# Tuning a minibinder against a PadR family regulator

The target is a bacterial transcriptional regulator of the PadR family. Its binding site combines a helical face, carrying aromatic and basic side chains, with neighbouring strands and loops.

Target sequence: MKCTKCACKGGYLEKFIQPTILKILFNEPRHGFYILSKLSESSVVDGNAPDPTGMYRMLKKMEAEGLLKSEWDKNNYSQPRRVYSITDEGRECLKEWSVTLDSYSKKINALSKEISELFKE

Starting binder, 71 residues: DEELRKMALKYYNKAQKLLEKYEKTGELSDKELATLEAAHDNLYQIRKQGFDPGSAYEKWSKKIQKVLKAQ

Structure prediction before any mutation:
């Protein structure tokens, strides 16, 4: 691959990790391992291995911003683990993300078509 | 399973290094705290897959929880 050191390989897709995490947590609280697993399966991060430390740092940042909350799972019978939940603010943020992502999709598609036209005979 | 044992040891050792640093300095960076939580969660999952980490696991887990709860 000629262009291994630049953004043309999709190296700056980390902006989409936040809305993906919010989506994963939309219906139920989850442990960090579940979030990491589902993030790895996400189409937006396909082709990029998730960095576990980086994902947990994002969870902490999102909690500090009020988009998530966490608590220790005290029901236990088994070893306690931290459980993450989306907040009402996180749900509103995800709603805004849906509008933003739709806008990005249209702009990216338009640019892709313009570039493709340059390589027509 | 040999692969599970290798992974479990890796996470255990990562966490041990950070716990030792915390005992000496009283501080871990945000990156180090995230690494500690990641190691804790991953070893828990390896254990649920049938790996027996031995009697040290509970003490190890409680130390990690204490550090993370103090933040």
């Amino acid at each position: 691959m000629k262009c291994t050191k630049c953004a043309c390989k999709g190296g700056y897709l980390e902006k989409f990790i936040q809305p993906t995490i919010l989506k994963i947590l939309f219906n139920e609280p989850r442990h960090g391992f579940y979030i990491l697993s589902k993030l790895s399966e996400s189409s937006v991060v396909d082709g990029n291995a998730p960095d576990p430390t980086g994902m947990y740092r994002m969870l902490k940042k999102m909690e500090a911003e009020g988009l998530l909350k966490s608590e220790w799972d005290k029901n236990n019978y088994s070893q306690p683990r931290r459980v993450y939940s989306i907040t009402d603010e996180g749900r509103e943020c995800l709603k805004e993300w849906s509008v933003t992502l739709d806008s990005y999709s249209k702009k990216i598609n338009a640019l892709s078509k313009e570039i493709s036209e340059l390589f027509k005979e | 399973d040999e692969e599970l044992r290798k992974m479990a040891l890796k996470y255990y050792n990562k966490a041990q290094k950070l716990l030792e640093k915390y005992e000496k300095t009283g501080e871990l960076s945000d990156k180090e705290l995230a690494t500690l939580e990641a190691a804790h969660d991953n070893l828990y999952q390896i254990r649920k897959q049938g790996f027996d980490p031995g009697s040290a696991y509970e003490k190890w887990s409680k130390k990690i929880q204490k550090v993370l709860k103090a933040q």

The binder's second helix lay across target Phe33, Tyr56 and Arg57, while its third reached target Trp72, Gln79 and Pro80. All structures and outcomes here were computed rather than measured, so real binding may differ.

## The second helix and its flanks

In the first trial, the D30A/L68A variant probably bound less strongly than the start. Binder Asp30, in helix 2, had only grazed target Arg57, whereas Leu68, in helix 3, had rested against target Trp72. Losing that hydrophobic cover is a plausible cause, but the variant could not be placed reliably and neither mutation was tested alone.

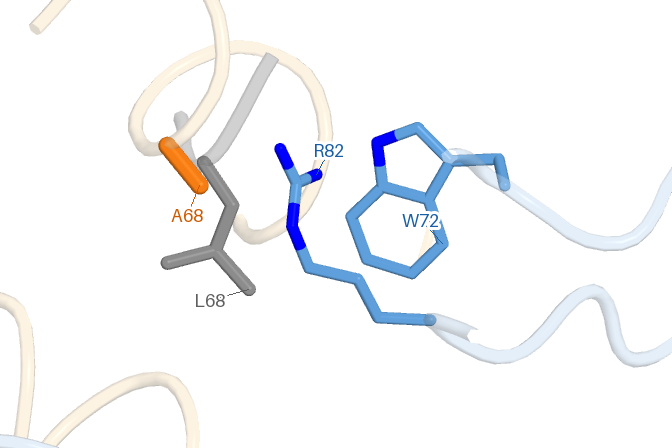
L68A beside target Trp72 and Arg82, with the old side chain gray, the new one orange and target residues blue. Dashes in these pictures mark polar contacts in a single prediction; only those that persist from model to model count as bonds in the text.

Introduced into the starting binder, D41L/Q45S was a predicted setback. In helix 2, Asp41 had hydrogen-bonded to target Tyr56, and Gln45 had leaned on target Phe33. A leucine side chain cannot make that hydrogen bond, though without a trustworthy model of the complex this explanation remained tentative.

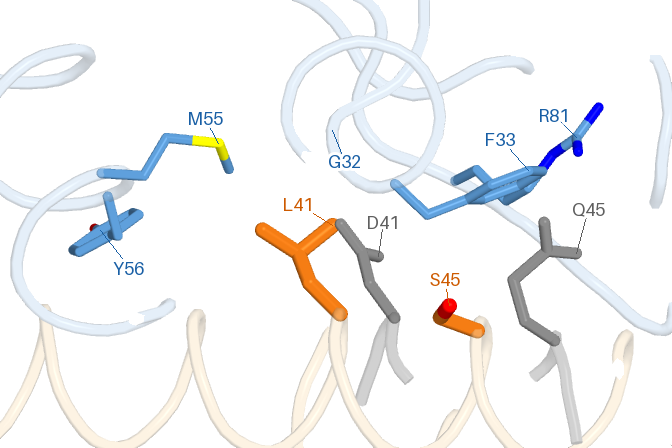
D41L/Q45S with target Gly32, Phe33, Met55, Tyr56 and Arg81.

Grafting E37V onto the running best loosened its predicted grip. Binder Glu37 had lain against target Tyr56, formed a salt bridge with Arg82 and hydrogen-bonded to Tyr84. No dependable binding arrangement emerged, perhaps because valine offers neither polar interaction.

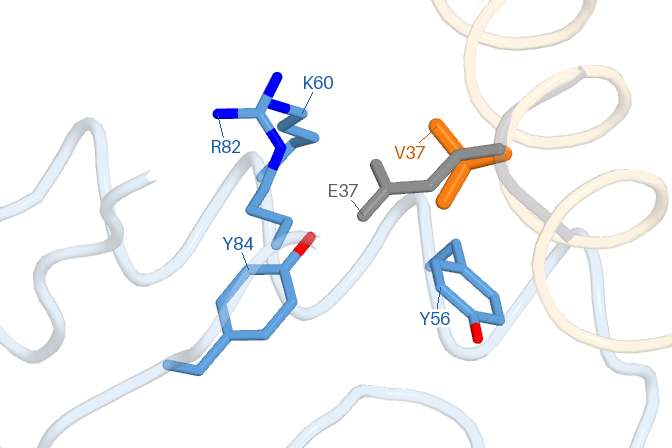
E37V, laid onto the earlier design's pose, with target Tyr56, Lys60, Arg82 and Tyr84.

Under A34N, the interface was expected to weaken. Binder Ala34 had nestled against target Tyr56 and Arg57, where a larger, polar amide may fit poorly. The variant's placement was too uncertain to confirm this.

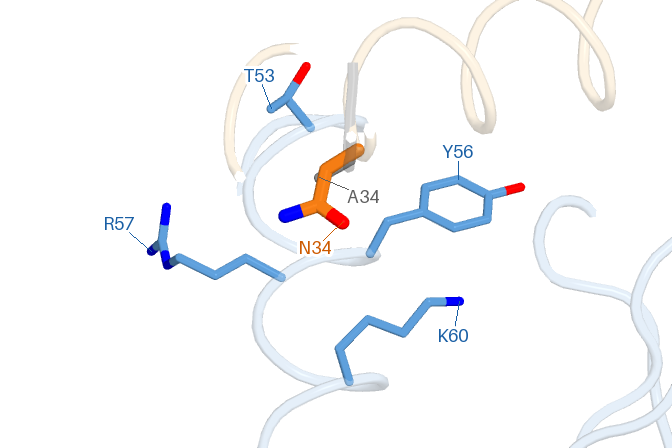
A34N among target Thr53, Tyr56, Arg57 and Lys60.

The E37D/Y57S variant was predicted to engage the target less strongly than the running best did. It shortened the acid that paired with target Arg82 and removed the helix 3 ring that touched target Gln79. With no reliable structure, the loss could not be assigned to either change.

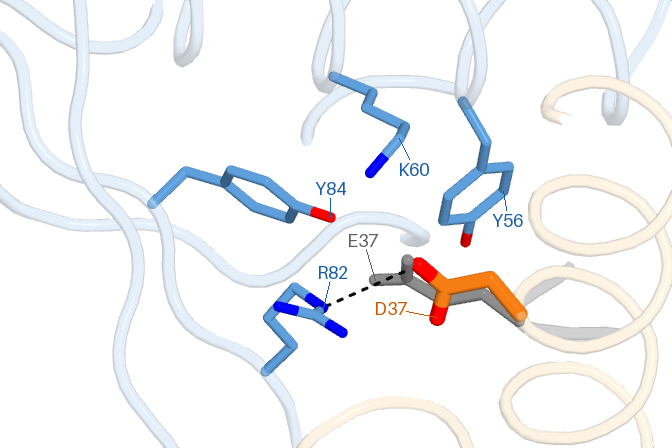
E37D with target Tyr56, Lys60, Arg82 and Tyr84.

The Q45S variant probably bound about as strongly as the start, which remained the running best. Serine still touched target Phe33, and binder Glu37 gained a salt bridge to target Lys60. This tolerance pointed to D41L as the likelier culprit in the earlier pair.

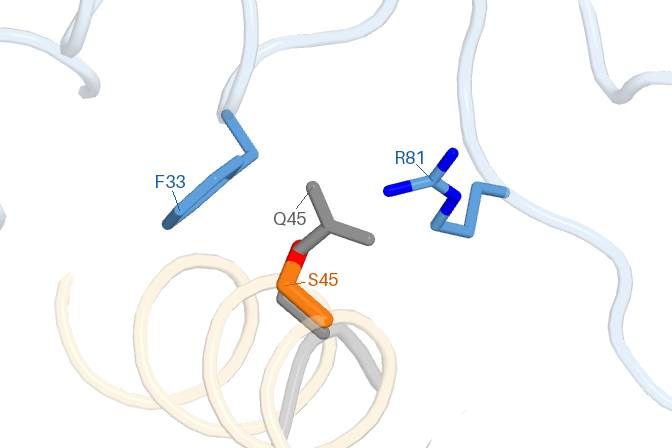
Q45S beside target Phe33 and Arg81.

## Around target Gln79, Pro80 and Arg81

Introduced into the starting binder, H40Y was a predicted improvement and became the running best. His40, in helix 2, had only brushed target Trp72 and Pro80. Tyrosine lay against target Pro80 and Arg81 and hydrogen-bonded to the Pro80 backbone, suggesting that its longer reach closed a gap. The bridge from binder Glu37 to target Lys60 also appeared, though it had brought no evident benefit with Q45S.

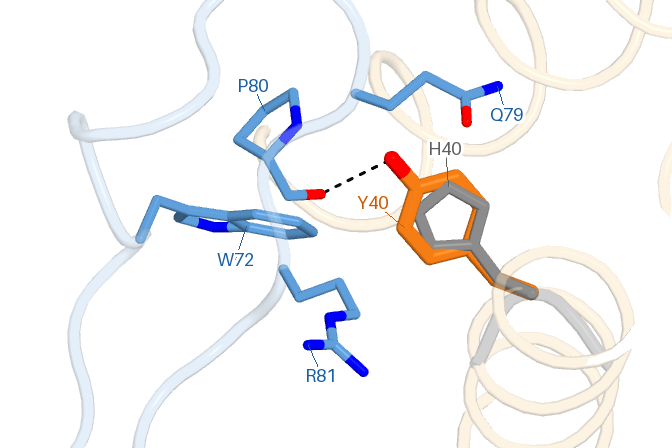
H40Y with target Trp72, Gln79, Pro80 and Arg81.

Grafting Y57D onto the running best left its predicted grip about the same, and the mutation was not kept. Binder Tyr57 had touched and hydrogen-bonded to target Gln79, while aspartate made no lasting contact. That interaction therefore seemed dispensable, at least with binder Tyr40 present.

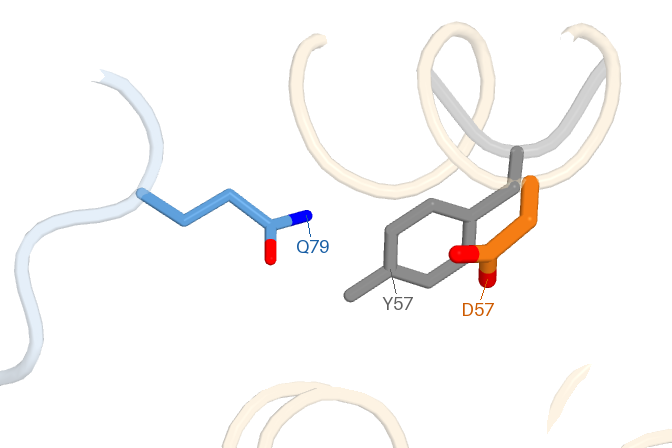
Y57D near target Gln79.

Under L18V/Q45E, the interface was expected to strengthen, and both mutations were carried forward. Binder position 18, in helix 1, had no stable target contact before or after. Glu45 stayed against target Phe33 and added a salt bridge to target Arg81, which binder Asp41 now paired with too. Meanwhile binder Thr35 lost its hydrogen bond to target Thr53, and Glu37 its links to target Lys60 and Tyr84. Better charge matching is an attractive explanation, although a contribution from L18V could not be excluded.

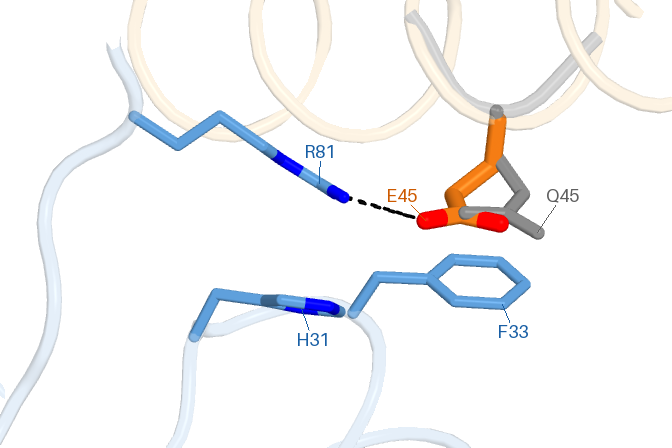
Q45E with target His31, Phe33 and Arg81.

## The face around target Phe33 and Tyr56

The A34I/D41E variant was predicted to engage the target far less strongly than the running best did. Binder Ile34 kept alanine's partners and also reached target Lys60. Glu41 retained the salt bridge to target Arg81 but lost hydrogen bonds to target Tyr56 and the backbone of Gly32 and Phe33. Binder Lys48 also came close to the like-charged target Arg81. Extra bulk at either mutated position may have disturbed a close fit.

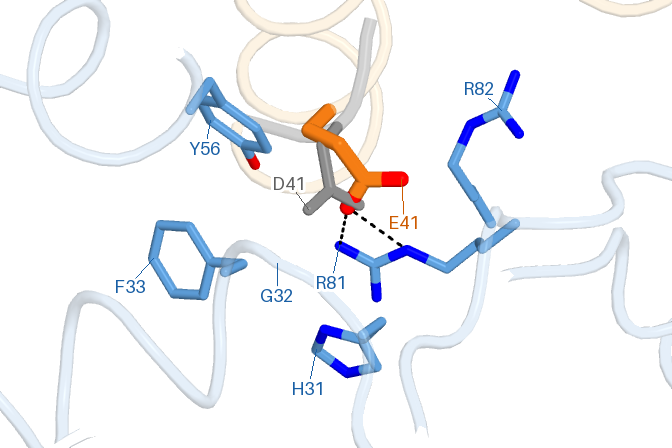
D41E among target His31, Gly32, Phe33, Tyr56, Arg81 and Arg82.

Introduced into the running best, N42I/K69M improved predicted binding, and both mutations were kept. In helix 2, Ile42 gave up asparagine's hydrogen bond to target Tyr56 but touched Pro52 as well as Phe33. In helix 3, Met69 kept lysine's contact with target Trp72 and added Pro80. Helix 1 joined in, with Leu4 against target Phe33, Met7 against target Pro52 and Tyr11 hydrogen-bonded to target Asp51. Nonpolar side chains plausibly suited these aromatic and proline surfaces, but neither mutation could be credited alone.

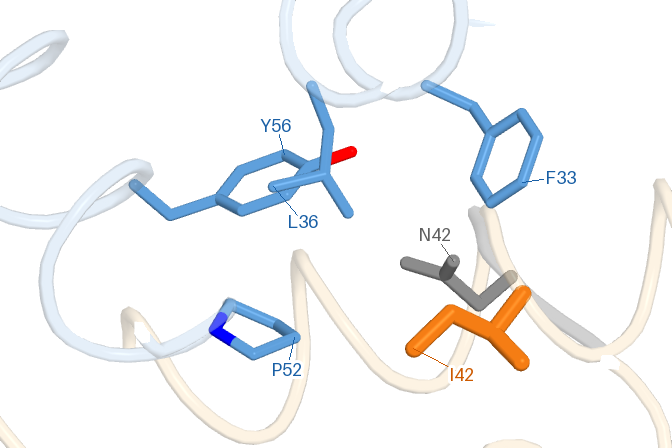
N42I with target Phe33, Leu36, Pro52 and Tyr56.

Grafting E37D onto the running best left its modelled grip essentially unchanged, so binder Glu37 stayed. Aspartate still touched target Tyr56 and formed the salt bridge with Arg82. Charge seemed to matter more than length here, although this did not settle why E37D/Y57S had fared worse in the starting binder.

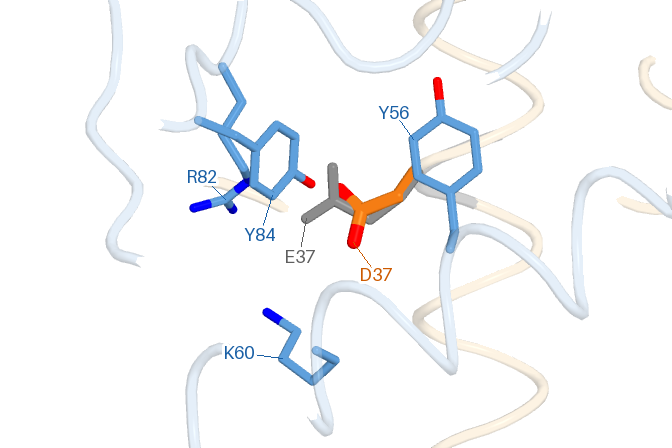
E37D beside target Tyr56, Lys60, Arg82 and Tyr84.

Under I42W, the interface was expected to become neither stronger nor weaker, and binder Ile42 was retained. Tryptophan kept the contacts with target Phe33 and Pro52 and extended to Leu36 and Tyr56. The patch apparently had room for a large ring, but the contacts did not explain why wider coverage brought no gain.

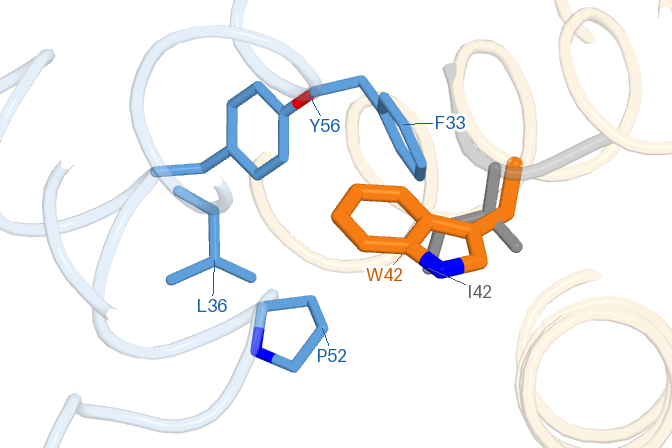
I42W with target Phe33, Leu36, Pro52 and Tyr56.

The K31R/E37D variant was predicted to engage the target about as strongly as the running best did, and was set aside. Binder Arg31, in helix 2, kept lysine's contact with target Arg57 and added Thr53, but brought its positive charge near that of Arg57, possibly cancelling any benefit. Binder Asp37 again preserved the bridge to target Arg82.

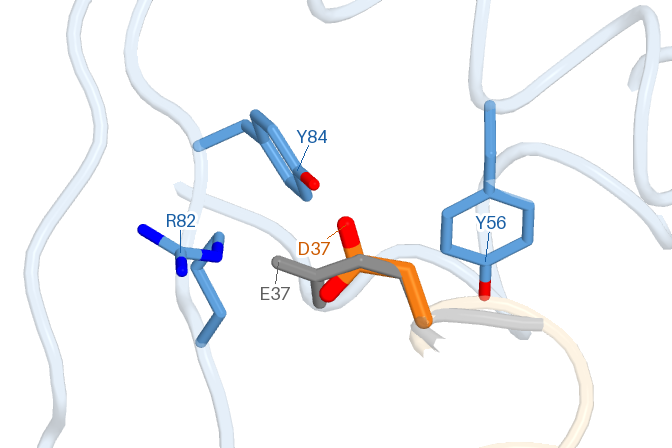
E37D with target Tyr56, Arg82 and Tyr84.

The Y11Q/D41L variant probably bound far less strongly than the running best. Binder Gln11 still hydrogen-bonded to target Thr53 but lost tyrosine's hold on Asp51 and Pro52. Binder Leu41 sat against target Gly32, Phe33 and Tyr56, without aspartate's hydrogen bond to Tyr56 or salt bridge to Arg81. Both mutations removed polar interactions, so either could have contributed.

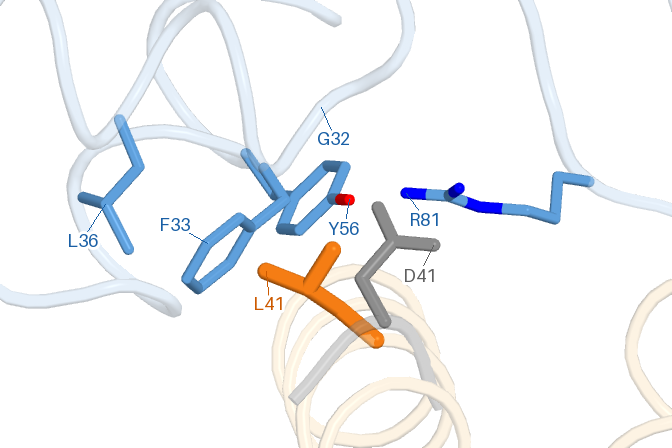
D41L among target Gly32, Phe33, Leu36, Tyr56 and Arg81.

Introduced alone into the running best, D41Y was a large predicted setback. Tyrosine touched target Tyr56, Arg81 and Arg82 and hydrogen-bonded to the Arg82 backbone, but forfeited the Tyr56 hydrogen bond and the Arg81 salt bridge. Binder Tyr11 also lost its bond to target Asp51, and binder Tyr40 its contact with target Trp72. A bulky neutral ring apparently could not replace a short, well-placed acid.

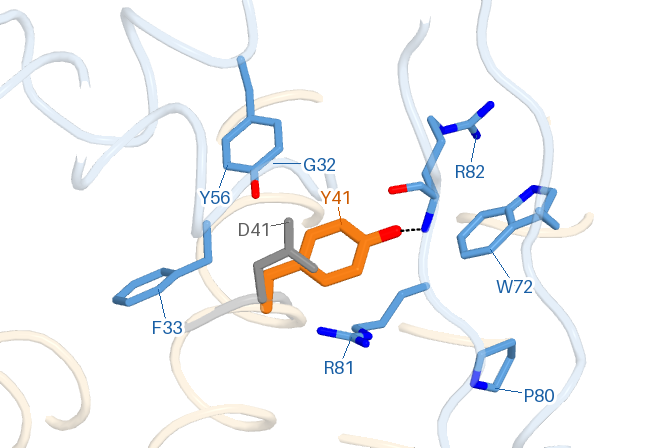
D41Y with target Gly32, Phe33, Tyr56, Trp72, Pro80, Arg81 and Arg82.

## The whole interface

The best design overall carried L18V/H40Y/N42I/Q45E/K69M. Its predicted binding was far better than the start's, and its interface was modelled with confidence.

Final sequence: DEELRKMALKYYNKAQKVLEKYEKTGELSDKELATLEAAYDILYEIRKQGFDPGSAYEKWSKKIQKVLMAQ

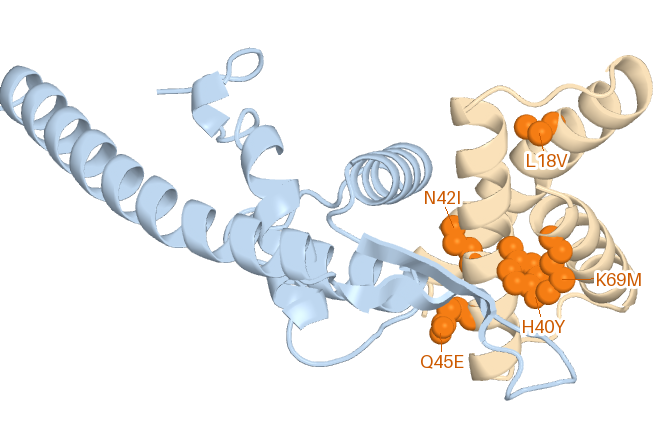
The final complex, with the target pale blue, the binder pale orange and side chains that differ from the start as orange spheres.

The predictions favored a second helix that presents acids to the target's arginines: Asp41 and Glu45 toward target Arg81, and glutamate or, in the final binder, aspartate at 37 toward target Arg82. Binder Asp41, which also hydrogen-bonded to target Tyr56, looked the most demanding, since every variant replacing it fared worse.

Around those charges, they favored binder Tyr40 reaching the backbone of target Pro80, and isoleucine or tryptophan at 42 over target Phe33 and Pro52. The best design also covered target Trp72 with nonpolar Leu68 and Met69, and used Tyr11 to hydrogen-bond to target Asp51 and Thr53, although none of these three was tested alone.

The binder changes they disfavored were removing the acid at 37, enlarging Ala34, and putting a longer or uncharged side chain at 41, even one that touches more of the target.